# Mutating an antibody against a TerB family protein

The target is a bacterial tellurite resistance protein of the TerB family, or possibly one domain of it.

Target sequence: MNPLSNPLEGFSAEFYLATLSEVAHSDGLHPIEEELLRQQATSFGVNFDELPQVPHDLSQIPWATRVLVYRDALMLAYADHDVLSPQEVEYLGQLVNRMQLPDNVVSEIGTWVISYEKLLDGMMSLLEEPT

The binder is an antibody Fv, numbered sequentially along each chain.

Starting design: VH: EVQLVQSGAEVKKPGASVKVSCKASGYNFTGDRMYWVRQAPGQGLEWIGEIYPGNDKTNFNEKFKSRATLTVDTSTSTAYLELSSLRSEDTAVYYCARGKYFAYWGQGTLVTVSS VL: DIQMTQSPSSLSASVGDRVTITCKASQNIFNNVAWFQQKPGKAPKGLIYSATFLQSGVPSRFSGSGSGTDFTLTISSLQPEDFATYYCQQRYMYPLTFGQGTKVEIK

The two are predicted to dock like this:
């Protein structure tokens, strides 16, 4: 294994959480979404009430951070419904542009989220005893 | 096996209301969204709205939001669409569909609005 | 609202033909397209989701492609049971919208 290769190098928990907090506020803050973000902040050793302002240009943050921000922003947007609201579309589109994520990567992350949700549904079905 | 069985055809006068039922079986009713779509004779498909039976949360096509009501009865695993203030343009087959990708559809309910 | 424009509106084909139907979105919807088949007097049936994924039980002669604004449904070798009307649907943003349909008729 190459010790100089770390796909999570430069990951910023502060910017990750700050950006997800912006996504949660785009449709109004949901108590469950805030609690999840606060739990993640504690897990990272980050003060949720002192998150940095999210800069407009996000193209210079590490690639892994941009990918994980978009993935989880998308998952957060889907928490209440299967399709995006116009407000969520606007915010996620601006986020993609601010991070300079290529369209094919955005599509691949979306496909991944769909596949992940199908796998979770399959496991939840197995946890229910047949009648 | 997933089945969606809808109520029978209805004939209504303009200004009346109609309530279409969709009885679900073969899956966890509260675990998946129910969608409502209509199709006017010779026309394409039009999304009306959706409801999540687990919490009754709804989303509507704005065109119908003032006249449409979506409800569920979890004790009978039945979803309902009520459309009020009917007009002749509301003559259509009304479908329920289940799941994120509309994998399962009811057989349709013809609603005819005529004077 | 996102408009979905299908072409052609109808086509005539023979059993065994390769059939291609296209759908154009009024804005970038990435891969958020589904395709449906509807036979006269019946409810629609899901074929494709997320532009390229086959629904369970759909024959492999059906395939989907495209991303962004331009999408294609292909039937590689048309069968007698494939004569129907086909609809695309965008699932990116509310309200959900359908294309106007493409009728595939026997020649």
């Amino acid at each position: 294994m190459n010790p100089l290769s770390n796909p999570l190098e430069g990951f910023s928990a502060e910017f990750y959480l700050a950006t997800l907090s912006e996504v949660a506020h785009s449709d109004g803050l949901h108590p469950i979404e805030e609690e999840l973000l606060r739990q993640q902040a504690t897990s990272f050793g980050v003060n949720f009430d002192e998150l940095p302002q999210v800069p407009h240009d996000l193209s210079q943050i590490p690639w892994a951070t941009r990918v994980l921000v978009y993935r989880d922003a998308l998952m957060l947007a889907y928490a209440d419904h299967d399709v995006l609201s116009p407000q969520e579309v606007e915010y996620l589109g601006q986020l993609v542009n601010r991070m300079q994520l290529p369209d094919n990567v955005v599509s691949e992350i979306g496909t991944w989220v769909i596949s992940y949700e199908k796998l979770l549904d399959g496991m939840m079905s197995l946890l229910e005893e047949p009648t | 096996e997933v089945q969606l069985v809808q109520s029978g055809a209805e004939v209504k006068k303009p200004g009346a209301s109609v309530k279409v039922s969709c009885k679900a079986s073969g899956y966890n009713f509260t675990g998946d969204r129910m969608y409502w779509v209509r199709q006017a004779p010779g026309q394409g498909l039009e999304w009306i709205g959706e409801i999540y039976p687990g919490n009754d949360k709804t989303n509507f096509n704005e065109k119908f939001k003032s006249r449409a009501t979506l409800t569920v009865d979890t004790s009978t695993s039945t979803a309902y669409l009520e459309l009020s203030s009917l007009r002749s343009e509301d003559t259509a087959v009304y479908y329920c569909a289940r799941g994120k990708y509309f994998a399962y559809w009811g057989q349709g309910t013809l609603v005819t609005v005529s004077s | 609202d996102i408009q979905m424009t299908q072409s052609p509106s109808s086509l005539s084909a023979s059993v065994g033909d390769r059939v291609t139907i296209t759908c154009k979105a009024s804005q970038n919807i990435f891969n958020n397209v589904a395709w449906f088949q509807q036979k006269p007097g019946k409810a629609p049936k899901g074929l494709i989701y997320s532009a390229t994924f086959l629904q369970s039980g759909v024959p492999s002669r059906f395939s989907g492609s495209g991303s962004g604004t331009d999408f294609t449904l292909t039937i590689s070798s048309l069968q007698p049971e494939d004569f129907a009307t086909y609809y695309c649907q965008q699932r990116y943003m509310y309200p959900l919208t359908f294309g106007q349909g493409t009728k595939v008729e026997i020649k």

The site includes an acidic target loop, D80 to S85, and helical residues such as P86, V89, D103, V106, T111, I114 and E117. Every structure and binding effect here comes from computation, not experiment. Each round mutates the parent, meaning the best design so far.

## Light-chain Y94->K

Is this binder improved by light-chain Y94->K? It appears not; predicted binding worsens.

In the parent, this CDR-L3 tyrosine rests against target H81, V83 and L84, and forms a backbone hydrogen bond with L84. With lysine, the complex cannot be placed reliably. A flexible, charged chain probably replaces the ring poorly, even beside an acidic loop.

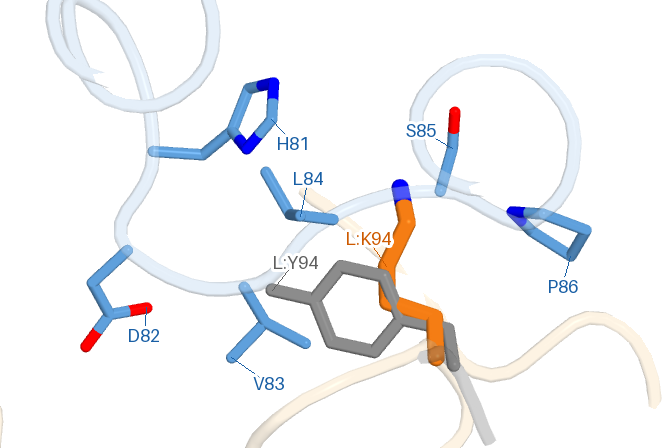
Light-chain Y94->K beside target H81 to P86, with the old side chain gray, the new one orange and target residues blue. These views use one predicted model apiece and draw its polar contacts as dashes; the description keeps to bonds found in a majority of the models.

## Heavy-chain K100->R

With heavy-chain K100->R, does the binder become less sticky toward the target? No, it is predicted to become stickier, and this variant becomes the parent.

The CDR-H3 lysine touches target D82 and pairs with E117. Arginine instead forms a salt bridge with D82, hydrogen-bonds to its backbone and reaches I114. Its broad guanidinium group may suit this loop by engaging side chain and backbone together.

Elsewhere, light-chain N28 gains a hydrogen bond to target D103 and light-chain N31 meets S107. Light-chain Y49 loses its bond to target K118, and light-chain Y94 its side-chain contact with L84.

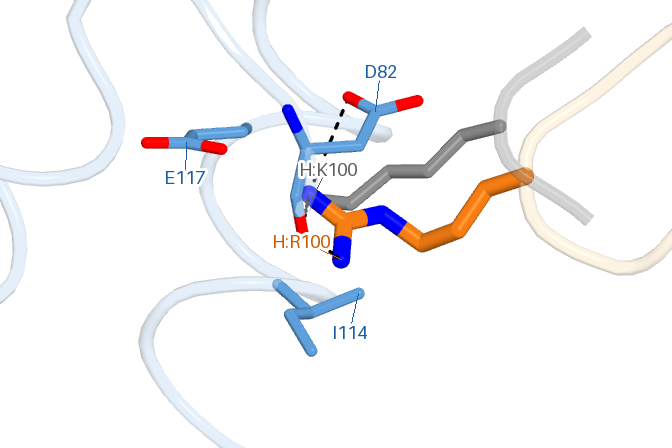
Heavy-chain K100->R with target D82, I114 and E117.

## Heavy-chain Y35->F/K57->T/R100->N and light-chain F30->L

Will heavy-chain Y35->F/K57->T/R100->N with light-chain F30->L bind worse? Yes, far worse in the prediction.

The mutations remove Y35's hydrogen bond to target D82, the positive charges facing D80 and D82, and the ring lying against D103 and V106. No dependable arrangement emerges. Losing partners for the acidic loop is a plausible cause, but no single mutation can be blamed.

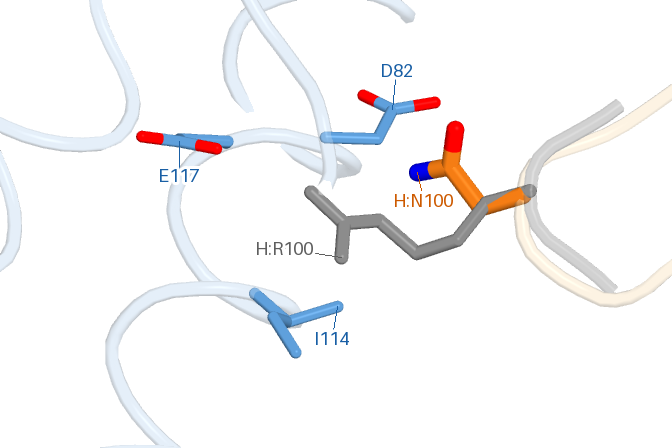
Heavy-chain R100->N, overlaid on the parent's pose, with target D82, I114 and E117.

## Heavy-chain N28->H

Does heavy-chain N28->H improve the binder? It appears not; computed binding hardly changes.

The CDR-H1 asparagine hydrogen-bonds to target E128, while histidine makes no lasting contact. That bond, outside the main site, seems dispensable, and the parent stays.

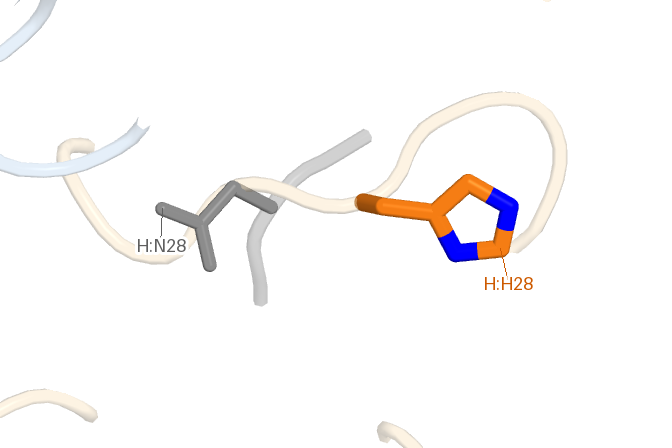
Heavy-chain N28->H, with the parent overlaid on the new pose and no target residue near enough to draw.

## Light-chain Y92->F

Does light-chain Y92->F make the binder less sticky? No, it is predicted to be about equally sticky.

Both CDR-L3 rings lie against target L84 and V89, and both residues keep the backbone hydrogen bond to L84. Light-chain Y94 also regains its side-chain contact with L84. The hydroxyl seems unnecessary on this nonpolar patch, but removing it brings no clear gain, so tyrosine remains.

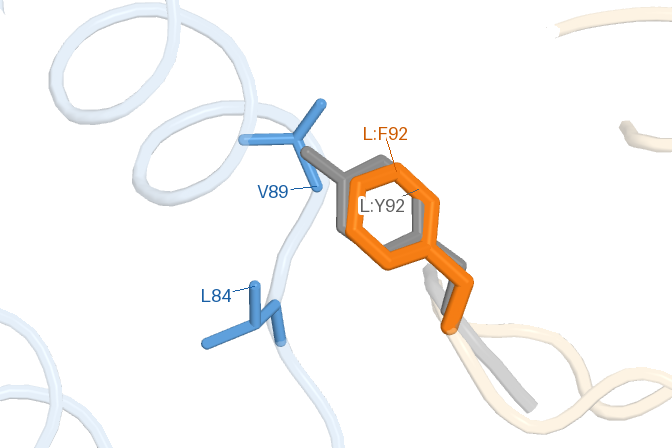
Light-chain Y92->F with target L84 and V89.

## Light-chain F30->T

Is the light-chain F30->T variant going to bind worse? Yes, the model makes it far worse.

The CDR-L1 phenylalanine covers target D103 and V106, whereas threonine touches only S107. Light-chain N28 also loses its bond to D103, and light-chain N31 its contact with S107. The large ring probably both buries helix surface and holds its neighbors in position.

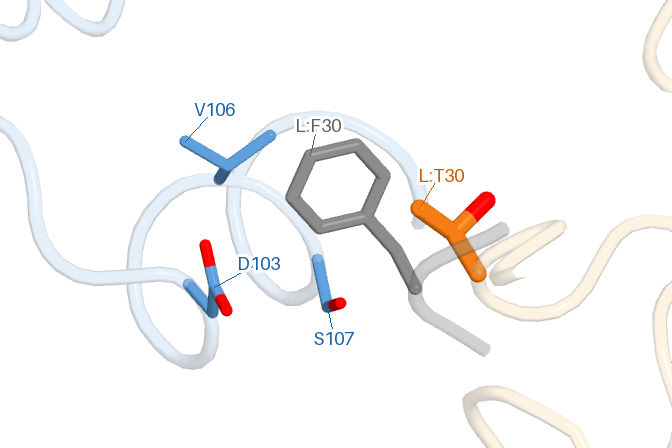
Light-chain F30->T with target D103, V106 and S107.

## Light-chain N28->A

Is the binder improved by light-chain N28->A? It appears not; modelled binding weakens.

This CDR-L1 asparagine hydrogen-bonds to target D103. Alanine is short, has no side-chain donor and keeps no contact, suggesting that a polar partner for D103 is useful.

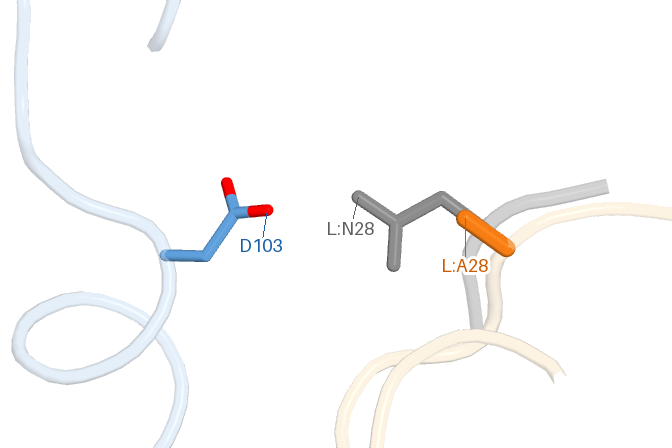
Light-chain N28->A with target D103.

## Light-chain N28->R

With light-chain N28->R, does the binder lose stickiness? No, it is expected to be about as sticky as the parent.

Arginine replaces the hydrogen bond to target D103 with a salt bridge. Taken with the alanine result, this suggests that engaging D103 matters, while a positive charge adds little. Asparagine stays.

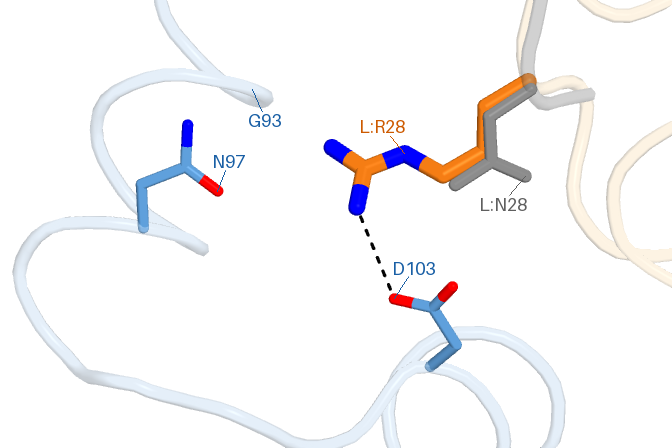
Light-chain N28->R with target G93, N97 and D103.

## Light-chain F30->L/M93->I/Y94->R/L96->F

Is light-chain F30->L/M93->I/Y94->R/L96->F going to bind worse? Yes, predicted binding is far worse.

In the parent, M93 sits against target P86 and V89, while Y94 and L96 flank V83. The variant reshapes this surface, adds a charge and removes the F30 ring, leaving no trustworthy model of the complex. Other substitutions at positions 30 and 94 hurt alone, so this says little about 93 or 96.

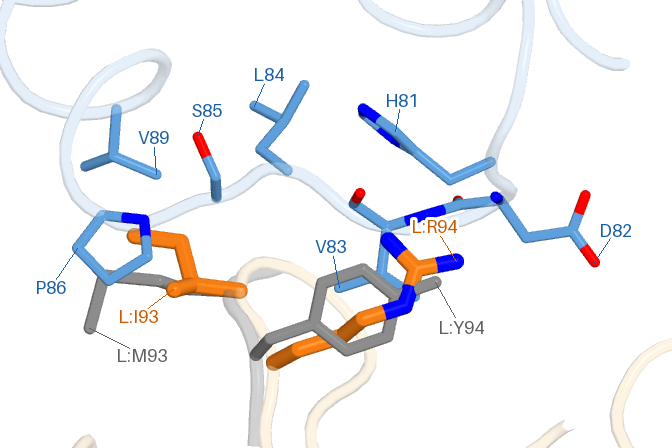
Light-chain M93->I/Y94->R, overlaid on the parent's pose, with target H81 to P86 and V89.

## Light-chain Y94->F

Does light-chain Y94->F give a better binder? It appears not; computed binding worsens.

Phenylalanine keeps the contacts with target H81 and V83 and the backbone bond to L84, and adds side-chain contact with L84. Around target D82, light-chain R91 gains a salt bridge, but the like-charged heavy-chain E50 comes close. Repulsion might contribute, though the contacts do not clearly explain the loss. Here a ring alone seems insufficient.

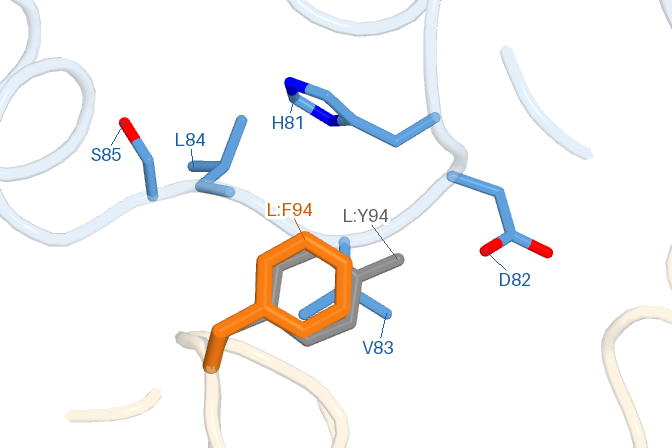
Light-chain Y94->F with target H81 to S85.

## Light-chain Y92->I

With light-chain Y92->I, is the binder less sticky? Yes, it is predicted to be far less sticky.

Tyrosine lies against target L84 and V89 and bonds to the L84 backbone; isoleucine yields no reliable binding geometry. Since phenylalanine is tolerated, the position probably needs a flat aromatic ring, which a branched aliphatic group cannot imitate.

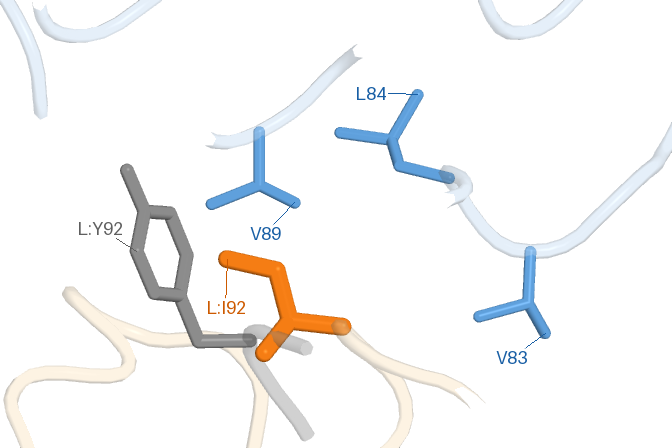
Light-chain Y92->I with target V83, L84 and V89.

## Heavy-chain Y101->F

Will the heavy-chain Y101->F variant bind worse? No, better in the prediction, and it becomes the parent.

Both CDR-H3 rings rest on target I114, so the contacts do not explain the gain. One possibility is that phenylalanine avoids placing a hydroxyl with no partner beside a nonpolar surface.

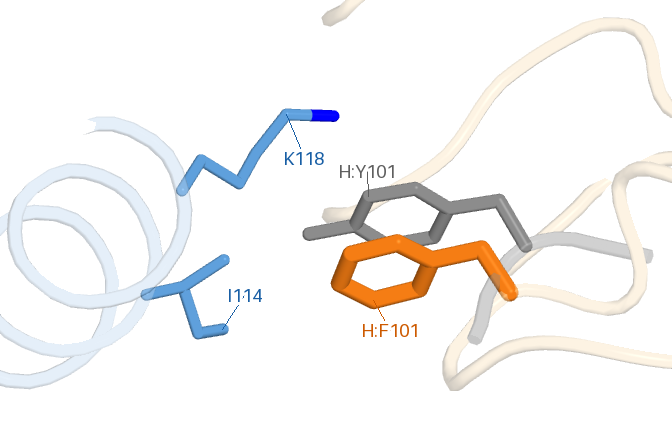
Heavy-chain Y101->F with target I114 and K118.

## Heavy-chain Y35->L

Is this binder improved by heavy-chain Y35->L? It appears not; predicted binding falls sharply.

The CDR-H1 tyrosine hydrogen-bonds to target D82. Leucine, shorter and nonpolar, loses touch with the target, and a new contact between heavy-chain F101 and target K118 does not compensate. D82 likely needs this donor, although the lost ring may also matter.

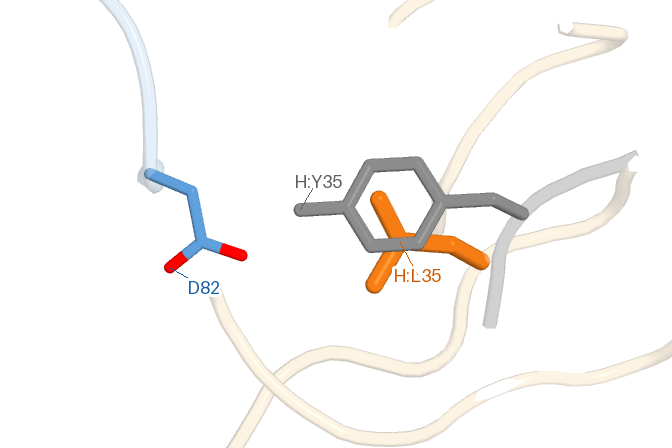
Heavy-chain Y35->L with target D82.

## Heavy-chain R100->T and light-chain N31->D/Y94->S/L96->I

Does heavy-chain R100->T with light-chain N31->D/Y94->S/L96->I make the binder less sticky? Yes, far less, according to the model.

In this parent, R100 bridges target D82 and E117, N31 hydrogen-bonds to T111, and Y94 and L96 touch V83. The variant cannot be positioned with confidence. Losing a positive charge and a ring while adding an acid plausibly suits this site poorly, but the effects cannot be separated.

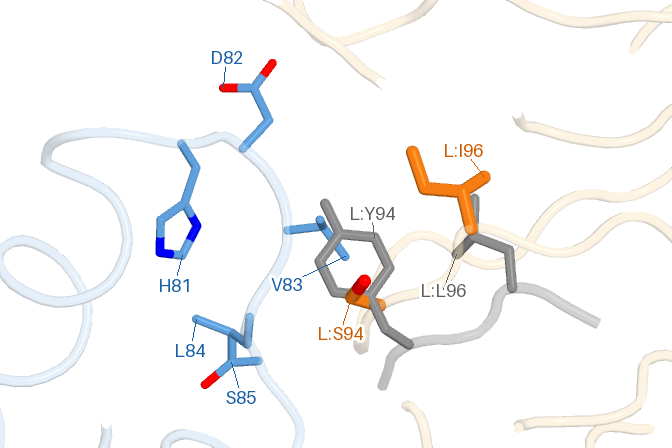
Light-chain Y94->S/L96->I with target H81 to S85.

## Heavy-chain N28->T/Y52->N and light-chain S50->T/R91->N

Is heavy-chain N28->T/Y52->N with light-chain S50->T/R91->N going to bind worse? No, it is predicted to bind better, and all four mutations are kept.

Heavy-chain position 28 gives up a faint contact with target E128, and position 52 has no stable contact before or after. Light-chain T50 grazes target T111 as well as I114, while N91 still brushes V83 but no longer D82. Heavy-chain F101 gains contact with target K118. These marginal shifts do not explain the gain or single out any mutation.

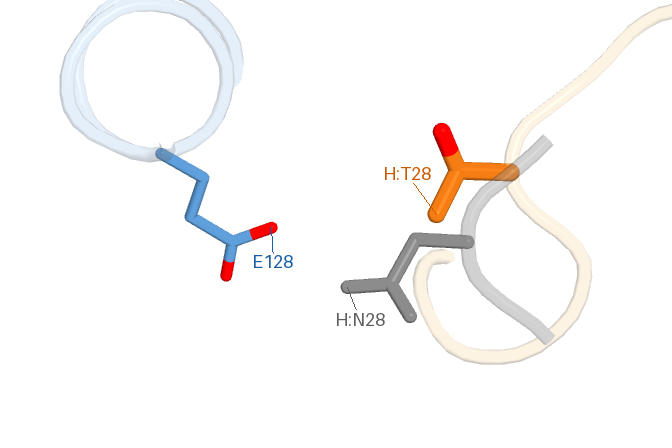
Heavy-chain N28->T with target E128.

## What this target wants from a binder

The best design carries heavy-chain N28->T/Y52->N/K100->R/Y101->F and light-chain S50->T/R91->N. Its predicted binding is far better than the starting design's, with a confidently modelled interface.

Final design: VH: EVQLVQSGAEVKKPGASVKVSCKASGYTFTGDRMYWVRQAPGQGLEWIGEINPGNDKTNFNEKFKSRATLTVDTSTSTAYLELSSLRSEDTAVYYCARGRFFAYWGQGTLVTVSS VL: DIQMTQSPSSLSASVGDRVTITCKASQNIFNNVAWFQQKPGKAPKGLIYTATFLQSGVPSRFSGSGSGTDFTLTISSLQPEDFATYYCQQNYMYPLTFGQGTKVEIK

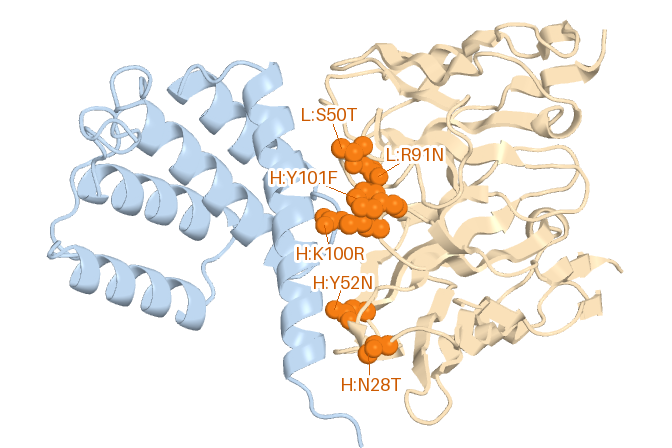
The final complex, with the target pale blue, the binder pale orange and mutated side chains as orange spheres.

The predictions favor donors and positive charges around the target's acidic loop. Heavy-chain Y35 hydrogen-bonds to D82, and arginine outperforms lysine at heavy-chain 100. Heavy-chain R33 and K57 also pair with target D82 and D80, though neither is tested alone.

They also favor aromatic rings on the neighboring surfaces: light-chain F30 on target V106, tyrosine or phenylalanine at light-chain 92 on L84 and V89, and heavy-chain F101 on I114. Light-chain 94, beside target H81 and V83, prefers tyrosine, and both 92 and 94 bond to the L84 backbone. Target D103 is served about equally by asparagine or arginine at light-chain 28.

The predictions argue against replacing these rings with small, aliphatic or charged residues, and against removing donors to target D82 or D103. Hydroxyls need judging individually: dropping one helps at heavy-chain 101, changes little at light-chain 92 and hurts at light-chain 94.